The target is a MoaD/ThiS family protein from Nitrospirota.

Target sequence: MVKILIFGLALREAVEDPEVEITLENATTIRQLLEDFPHHFQGLMPFLHANELMLTINQKISTLDAPVKNGDTLKITHQGGDHHADGAMWQNP

Starting nanobody (VHH), numbered sequentially along the chain: QVQLVESGGGMVQPGGSLRLSCAASGFPIGYYLMSWVRRAPGKGPEWVSTIMFLMTRASYADSVKGRFTISRDNAKNTLYLQMNSLKPEDTALYYCARVEYRGGKPYYSHWGQGTQVTVSS

In silico complex, binder last:
């Protein structure tokens, strides 16, 4: 199984379960994993669009195209979200 | 504000083709699950097709597999349904919808007004 751990207050509020275990039937990528389980991961898509996610496989920084297999730990963290509080859009609409 | 506007419906003979469009505004269409749903006269809503976020993978109801193709153009923020080999039973009001999950259960959070497709002999 793959263990998926979601960190960061904003991300944890955007998903129903911040700790997910998925058994893969076939080799996949992070991109395909996120797409295959929308009930777990669709809430993260605004953050991915805003480039606010950091992804690691077994403590190694990874991209959406990185391979994922059973036995891996995928960590998803909120990159820059806490530090971007001071970067709130001073540009008004 | 999230808005969805369907177009491209019309009257066509059996065996014909139509391409439906769904113009989205207020959100980037490529990062959300998007579906086509249809309502035939006197029937409840029937799921037709869904396109996955991030990739172009898609799923289809058995009744339309091999005949319909869902796609999107992220630059135009538009969802499409190419309908080939149309049959009278495809006659319906076609909606595009954004799919969201709450409590692990999917629901359609936003809909368009629909576009009418009529396939008549």
């Amino acid at each position: 199984m793959v263990k998926i751990l979601i960190f960061g207050l904003a991300l944890r509020e955007a998903v129903e379960d911040p700790e997910v275990e998925i058994t893969l039937e076939n080799a996949t990528t992070i991109r395909q994993l996120l797409e295959d389980f929308p009930h777990h991961f669709q809430g993260l898509m605004p953050f991915l669009h805003a480039n606010e996610l950091m992804l690691t496989i077994n403590q190694k920084i990874s991209t959406l195209d990185a391979p994922v297999k059973n036995g891996d730990t995928l960590k998803i963290t909120h990159q820059g979200g806490d530090h971007h509080a001071d970067g709130a859009m001073w540009q008004n609409p | 504000q999230v808005q969805l506007v369907e177009s491209g419906g019309g009257m066509v003979q059996p065996g014909g083709s139509l391409r439906l469009s769904c113009a989205a505004s207020g959100f980037p269409i490529g990062y959300y699950l998007m579906s086509w749903v249809r309502r035939a006269p006197g029937k409840g809503p029937e799921w037709v097709s869904t396109i996955m976020f991030l990739m172009t993978r898609a799923s289809y109801a058995d009744s339309v597999k091999g005949r319909f193709t869902i796609s999107r153009d992220n630059a135009k923020n538009t969802l499409y349904l190419q309908m080939n080999s149309l049959k009278p039973e495809d006659t319906a009001l076609y909606y595009c919808a954004r799919v969201e999950y709450r409590g692990g259960k999917p629901y359609y959070s936003h809909w368009g007004q629909g576009t009418q497709v009529t396939v008549s002999s």

Every structure and outcome here is a computed prediction, not a laboratory measurement.

## Variant 1: Tyr101Asn

The binder's Tyr101, in the CDR3 loop, rests against target Pro38 and His39. Relative to the starting design, our first baseline, Tyr101Asn makes the nanobody a poorer predicted binder. No reliable bound arrangement emerges, perhaps because a small polar amide cannot cover the two target rings as an aromatic side chain does. Tyr101 stays.

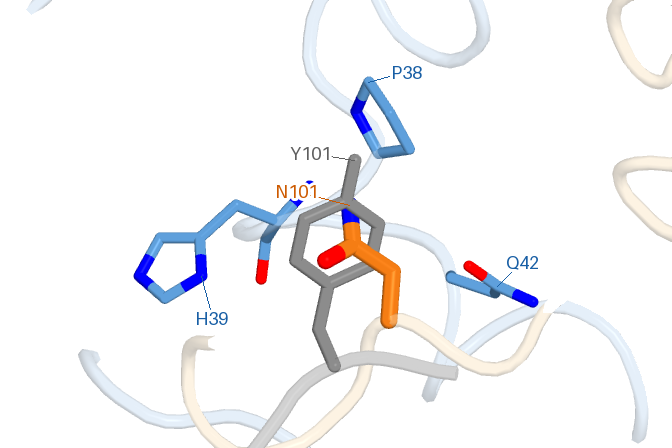
Tyr101Asn beside target Pro38, His39 and Gln42, with the old side chain in gray, the new one in orange and target residues in blue. Each close-up shows one of several predicted models, with close polar atoms joined by dashes; a bond that most other predictions lack is treated as absent in the text.

## Variant 2: Tyr101Phe

Tyr101Phe removes only the hydroxyl from the ring lying on target Pro38 and His39. This variant is predicted to be a far better binder than the baseline, and replaces it. Phe101 keeps both contacts and also reaches target Gln42, while binder Phe53 gains a backbone hydrogen bond to target Glu35. Without its hydroxyl, the ring may settle more snugly.

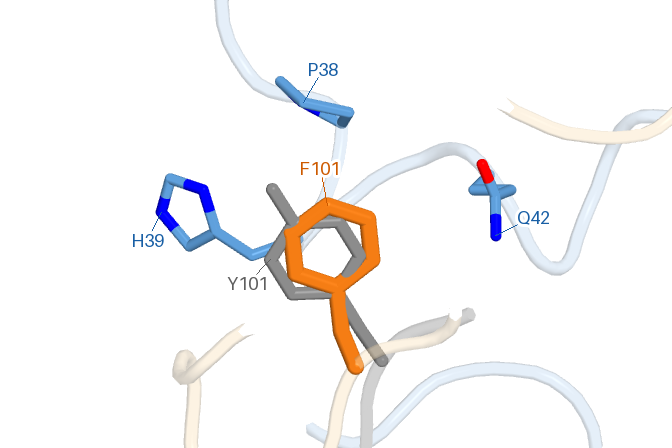
Tyr101Phe with target Pro38, His39 and Gln42.

## Variant 3: Tyr31Pro, Tyr32Leu, Arg102Leu

In CDR1, Tyr31 lies against target Met45, Pro46 and His49, and Tyr32 against target Gln42. In CDR3, Arg102 grazes target Glu16. Following Tyr31Pro, Tyr32Leu and Arg102Leu, the nanobody is expected to bind far less tightly, so the baseline stands. The variant cannot be placed with confidence. Losing two aromatic rings or constraining the loop with proline could be responsible, but the swaps cannot be judged separately.

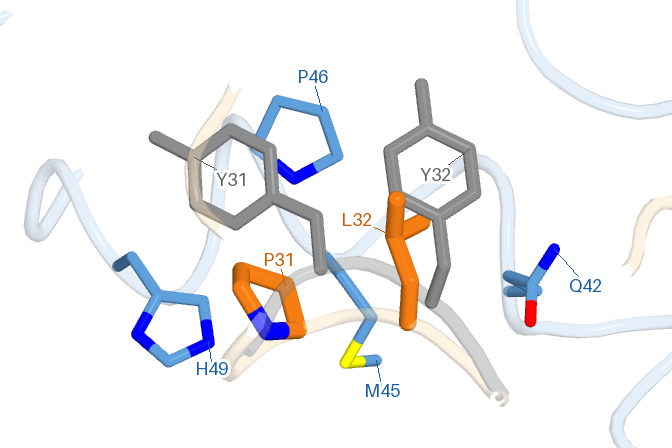
Tyr31Pro and Tyr32Leu laid onto the baseline pose, with target Gln42, Met45, Pro46 and His49.

## Variant 4: Met55Ser, Val99Ile, Lys105Glu

Met55 in CDR2 touches target Arg31 and Glu35, with a backbone hydrogen bond to the latter. In CDR3, the Val99 backbone bonds to target Gln42, and Lys105 has no lasting contact. Relative to the baseline, Met55Ser, Val99Ile and Lys105Glu give an equivalent predicted binder and are not kept. Both backbone bonds survive, and Glu105 also finds no steady partner. Ser55 trades methionine's packing for a further hydrogen bond to target Glu35, possibly an even exchange.

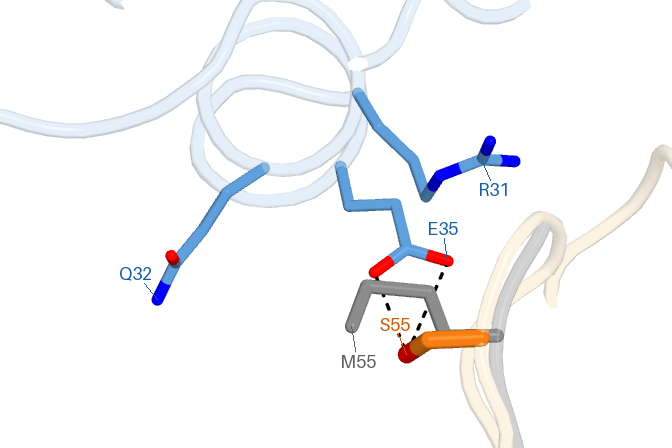
Met55Ser with target Arg31, Gln32 and Glu35.

## Variant 5: Phe101Arg

Phe101Arg puts a flexible, charged chain where the binder's ring meets target Pro38, His39 and Gln42. The variant is modelled as a far worse binder than the baseline and is dropped. It has no dependable pose. As with asparagine, the likely difficulty is that this patch prefers a flat aromatic face to a strongly polar group.

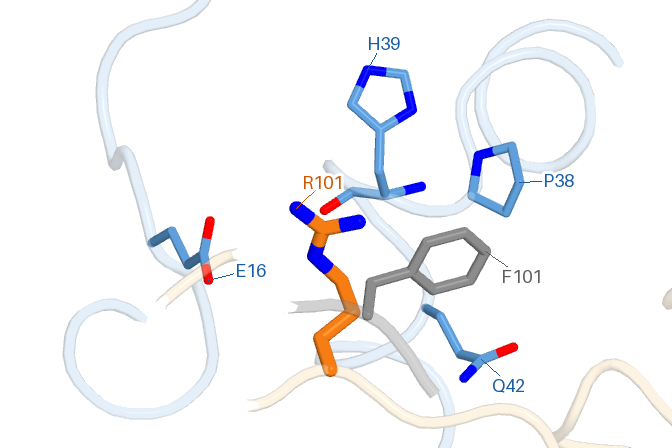
Phe101Arg laid onto the baseline pose, with target Glu16, Pro38, His39 and Gln42.

## Variant 6: Tyr31Phe

The binder's Tyr31 covers target Met45, Pro46 and His49. Following Tyr31Phe, the nanobody is expected to bind about as tightly as the baseline. Phenylalanine touches the same residues, suggesting that the hydroxyl adds little here. The baseline keeps tyrosine.

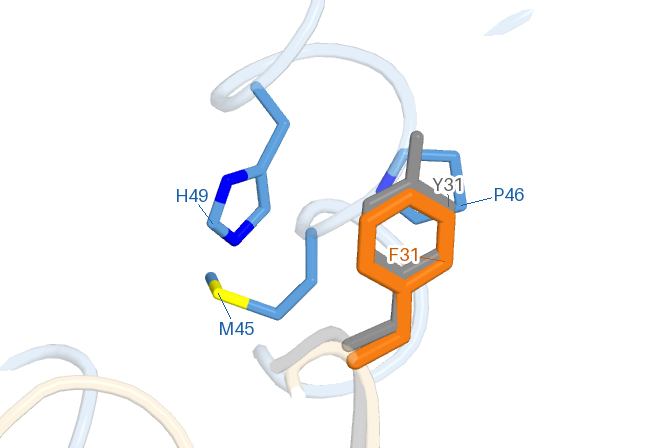
Tyr31Phe with target Met45, Pro46 and His49.

## Variant 7: Gly30Trp

Gly30 in CDR1 makes a backbone hydrogen bond to target His49. Relative to the baseline, Gly30Trp makes the nanobody a better predicted binder, and it is carried forward. Trp30 packs against that histidine in place of the hydrogen bond, while binder Leu54 loses contact with target Leu34 and Met45. The broad indole surface may more than repay those losses.

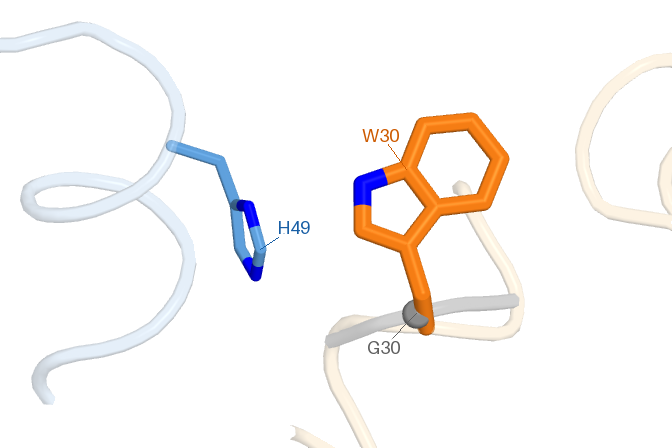
Gly30Trp with target His49.

## Variant 8: Met52Lys, Met55Ser, Phe101Tyr

In CDR2, Met52 touches target Glu35, and Met55 touches target Arg31 and Glu35. Binder Phe101 covers target Pro38, His39 and Gln42. The variant combining Met52Lys, Met55Ser and Phe101Tyr is a better predicted binder and becomes the baseline.

Lys52 still lies against target Glu35, but adds a hydrogen bond to its backbone and a salt bridge to target Asp36. Ser55 also hydrogen-bonds to target Glu35. Binder Leu54 regains target Leu34 and Met45 and forms a backbone bond to target Arg31. Against this, Tyr101 no longer reaches target Gln42, and backbone bonds from binder Phe53 to target Glu35 and from binder Gly104 to target Glu16 disappear. A better match to the acidic patch may outweigh the return to tyrosine, though no single swap can take the credit.

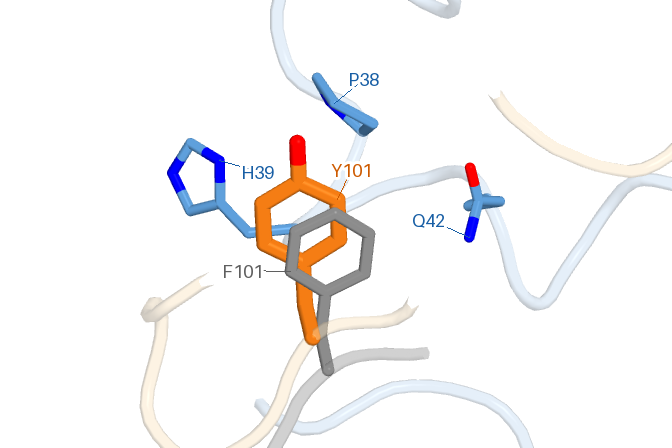
Phe101Tyr with target Pro38, His39 and Gln42.

## Variant 9: Glu100Asp

Glu100 in CDR3 only brushes target Gln42. Following Glu100Asp, which shortens the acidic side chain, predicted binding is about as tight as before, and the baseline is unchanged. Asp100 remains marginal to the interface, which probably explains the tolerance. Binder Gly104 recovers its backbone bond to target Glu16 without evident benefit.

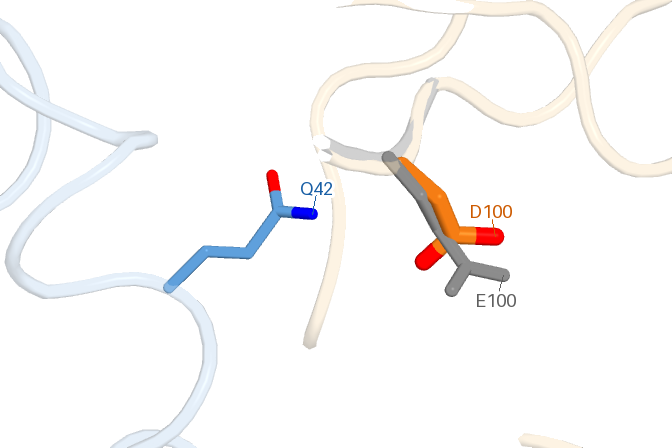
Glu100Asp with target Gln42.

## Variant 10: Glu100Asn

Glu100Asn removes the charge from the same glancing contact with target Gln42. Relative to the baseline, the swap gives an equivalent predicted binder and is not adopted. Asn100 touches just as lightly, and binder Phe53 loses its own contact with that glutamine. Charge at position 100 appears to matter little.

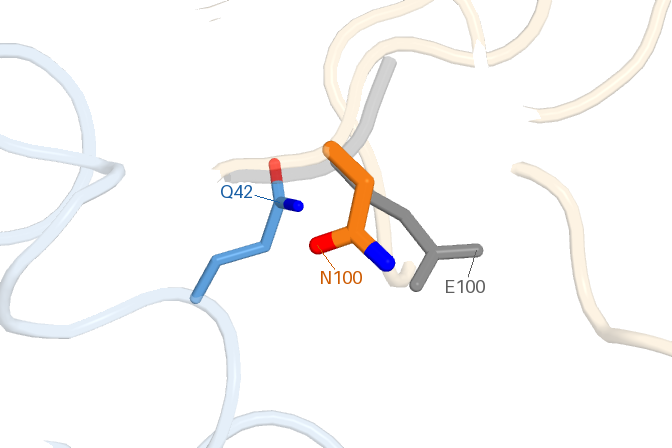
Glu100Asn with target Gln42.

## Variant 11: Tyr32Ser, Lys52Arg, Tyr101Leu

Tyr32Ser, Lys52Arg and Tyr101Leu alter all three binder loops, at their respective contacts with target Gln42, with Glu35 and Asp36, and with Pro38 and His39. The variant is a far worse predicted binder than the baseline and is set aside. No convincing complex forms in the model. Arginine preserves the positive charge, so the lost rings are plausible causes, but its bulkier tip could also interfere.

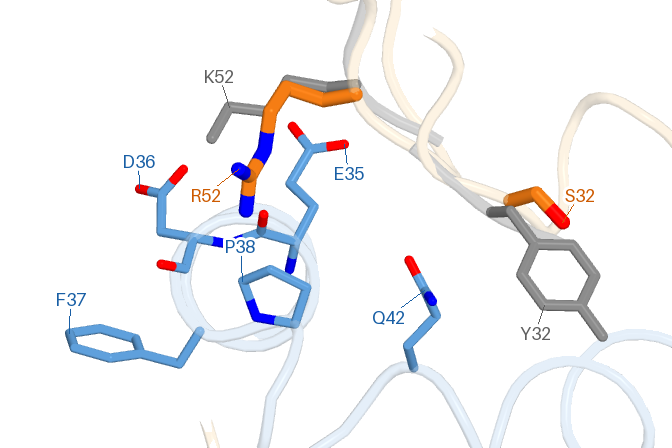
Lys52Arg and Tyr32Ser laid onto the baseline pose, with target Glu35, Asp36, Phe37, Pro38 and Gln42.

## Variant 12: Tyr31Val

Tyr31Val replaces the binder's ring over target Met45, Pro46 and His49 with a short, branched side chain. Following this swap, the nanobody is expected to bind far less tightly, so Tyr31 remains. Val31 touches the same residues, and binder Phe53 gains a backbone bond to target Glu35, so the contacts do not explain the drop. Branching next to the backbone might suit this loop poorly.

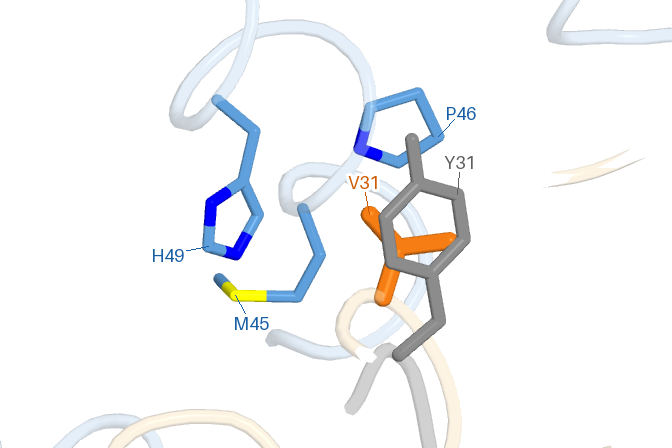
Tyr31Val with target Met45, Pro46 and His49.

## Variant 13: Tyr31Asn

Tyr31Asn offers a small amide to the same target patch of Met45, Pro46 and His49. Relative to the baseline, it yields an equivalent predicted binder and is not carried forward. Asn31 loses target His49, while binder Phe53 and Gly104 gain backbone bonds to target Glu35 and Glu16, respectively. A ring thus seems dispensable here, and valine's penalty more likely reflects shape than size.

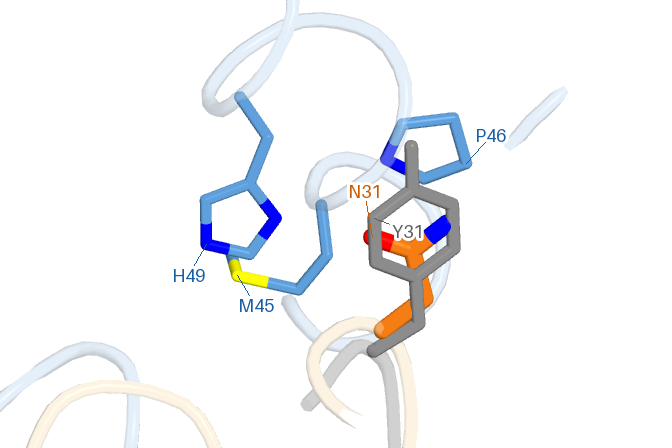
Tyr31Asn with target Met45, Pro46 and His49.

## Variant 14: Leu54Phe

Leu54 in CDR2 nestles among target Arg31, Leu34, Glu35, Met45 and Leu48, with backbone bonds to the arginine and glutamate. The Leu54Phe variant is computed to be a far worse binder than the baseline and is discarded. Its placement is uncertain. Both side chains are hydrophobic, so the larger, rigid ring probably overfills the space.

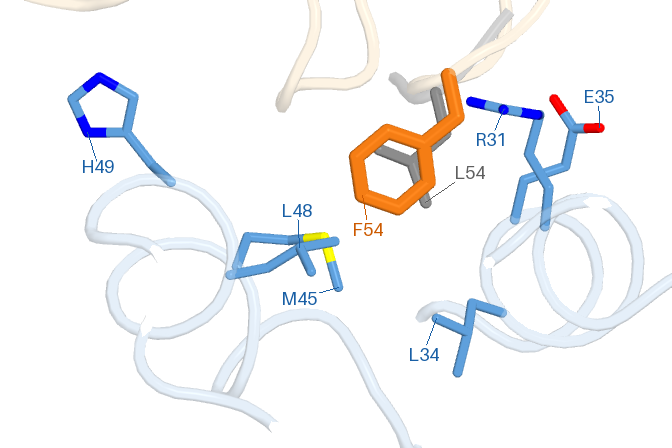
Leu54Phe laid out beside target Arg31, Leu34, Glu35, Met45, Leu48 and His49.

## Variant 15: Lys52Gly

The binder's Lys52 packs against target Glu35, bonds to its backbone and pairs with target Asp36. Following Lys52Gly, the nanobody is expected to bind less tightly, and lysine is retained. Gly52 scarcely reaches target Glu35. The lost salt bridge and hydrogen bond are likely causes, and renewed backbone bonds from binder Phe53 and Gly104 do not make up the difference.

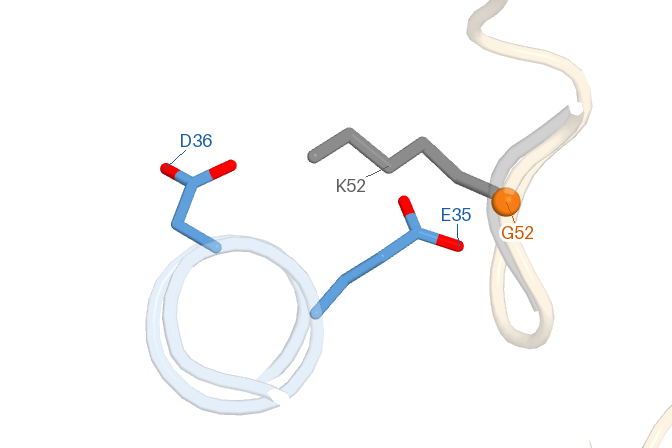
Lys52Gly with target Glu35 and Asp36.

## Variant 16: Tyr32Glu

Tyr32 in CDR1 leans on target Gln42. Relative to the baseline, Tyr32Glu makes the nanobody a far poorer predicted binder and is rejected. Glu32 keeps the contact and even adds a hydrogen bond, but that glutamine loses its bond to the backbone of binder Leu33 and its packing with binder Phe53. Tyrosine may hold it where several partners can reach it.

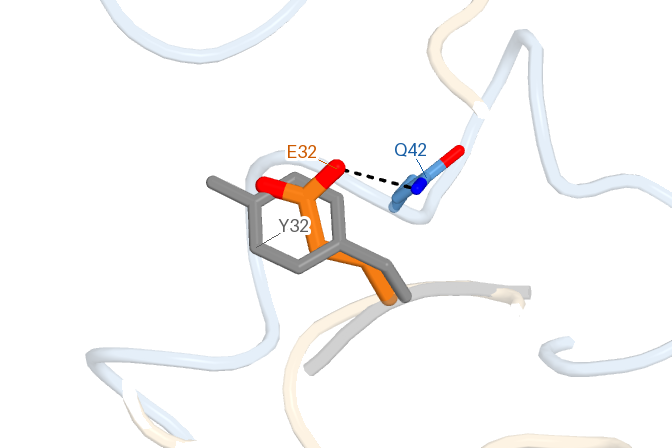
Tyr32Glu with target Gln42.

## Variant 17: Tyr31Phe, Tyr32Gln, Phe53Arg

Phe53 in CDR2 spans target Leu34, Glu35, Pro38, Gln42 and Met45. Here Phe53Arg accompanies Tyr31Phe, over target Met45, Pro46 and His49, and Tyr32Gln, beside target Gln42. The variant is a far worse predicted binder than the baseline, which stands. No trustworthy pose is found. Since Tyr31Phe alone is tolerated in variant 6, suspicion falls on burying a charge at position 53, removing the ring at 32, or both.

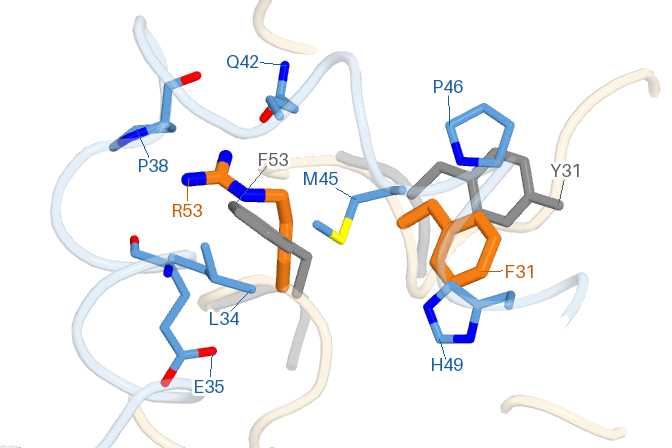
Phe53Arg and Tyr31Phe laid onto the baseline pose, with target Leu34, Glu35, Pro38, Gln42, Met45, Pro46 and His49.

## Variant 18: Tyr31Ser, Phe53Lys, Leu54Met

The binder's Tyr31, Phe53 and Leu54 all touch target Met45, and the last two share target Leu34. Following Tyr31Ser, Phe53Lys and Leu54Met, binding is predicted to be far weaker, and none is kept. The model settles on no clear complex. A charge in this largely nonpolar site is again a plausible cause, though the other swaps may contribute.

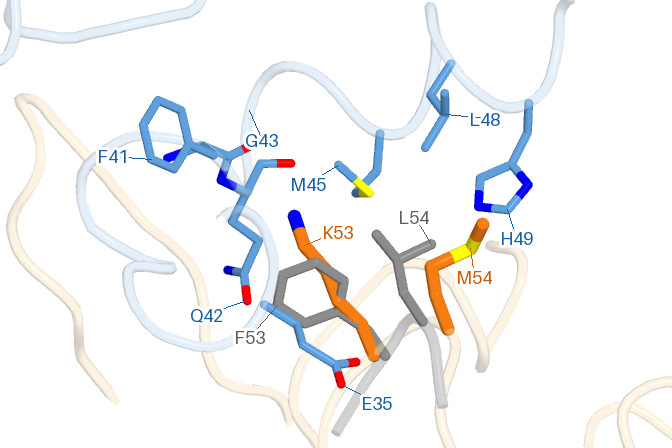
Phe53Lys and Leu54Met laid onto the baseline pose, with target Glu35, Phe41, Gln42, Gly43, Met45, Leu48 and His49.

## Variant 19: Arg57Ser

Arg57 in CDR2 forms salt bridges with target Glu35 and Asp36. Relative to the baseline, Arg57Ser makes the nanobody a far poorer predicted binder, so arginine stays. Ser57 has no persistent contact. Binder Lys52 also loses its bond to the backbone of target Glu35, and Leu54 its bond to target Arg31, although Phe53 gains one to target Glu35. Arginine probably both complements the acidic patch and steadies its own loop.

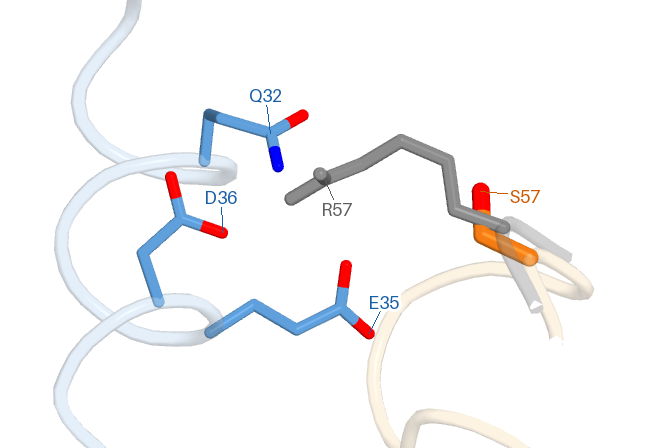
Arg57Ser with target Gln32, Glu35 and Asp36.

## The resulting design

The best design is variant 8, predicted to bind far better than the start. It carries Gly30Trp, Met52Lys and Met55Ser, with position 101 back at its original tyrosine.

Final sequence: QVQLVESGGGMVQPGGSLRLSCAASGFPIWYYLMSWVRRAPGKGPEWVSTIKFLSTRASYADSVKGRFTISRDNAKNTLYLQMNSLKPEDTALYYCARVEYRGGKPYYSHWGQGTQVTVSS

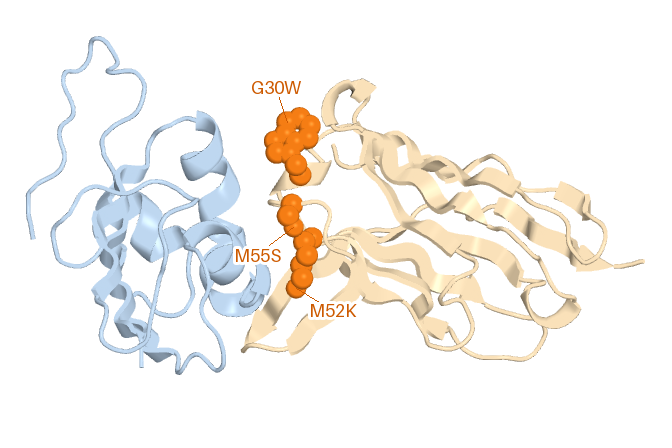
The whole final complex, with the target in pale blue, the binder in pale orange and side chains that differ from the start as orange spheres.

## What this target wants

The predictions favor a CDR2 with a hydrophobic center and positively charged flanks. Binder Phe53 and Leu54 cover the helical surface around target Leu34 and Met45, while Lys52 and Arg57 meet target Glu35 and Asp36. Binder Ser55 adds a hydrogen bond there, although its separate value is untested.

Around this core, the predictions favor aromatic side chains: tryptophan at binder position 30 against target His49, tyrosine at 32 against target Gln42, and phenylalanine or tyrosine at 101 against target Pro38 and His39. Phenylalanine fares far better in the only direct comparison, but is untested alongside Lys52 and Ser55. Binder position 31 accepts tyrosine, phenylalanine or asparagine, and position 100 accepts glutamate, aspartate or asparagine.

The binder changes to avoid are valine at 31, glutamate at 32, phenylalanine at 54, asparagine or arginine at 101, and removal of the basic side chain at 52 or especially 57. Positive charge at 53 also looks unfavorable, though it appears only in combined swaps. In these models, charge belongs opposite the target's acidic pair, and the nonpolar surface beside it calls for hydrophobic side chains of closely matched shape.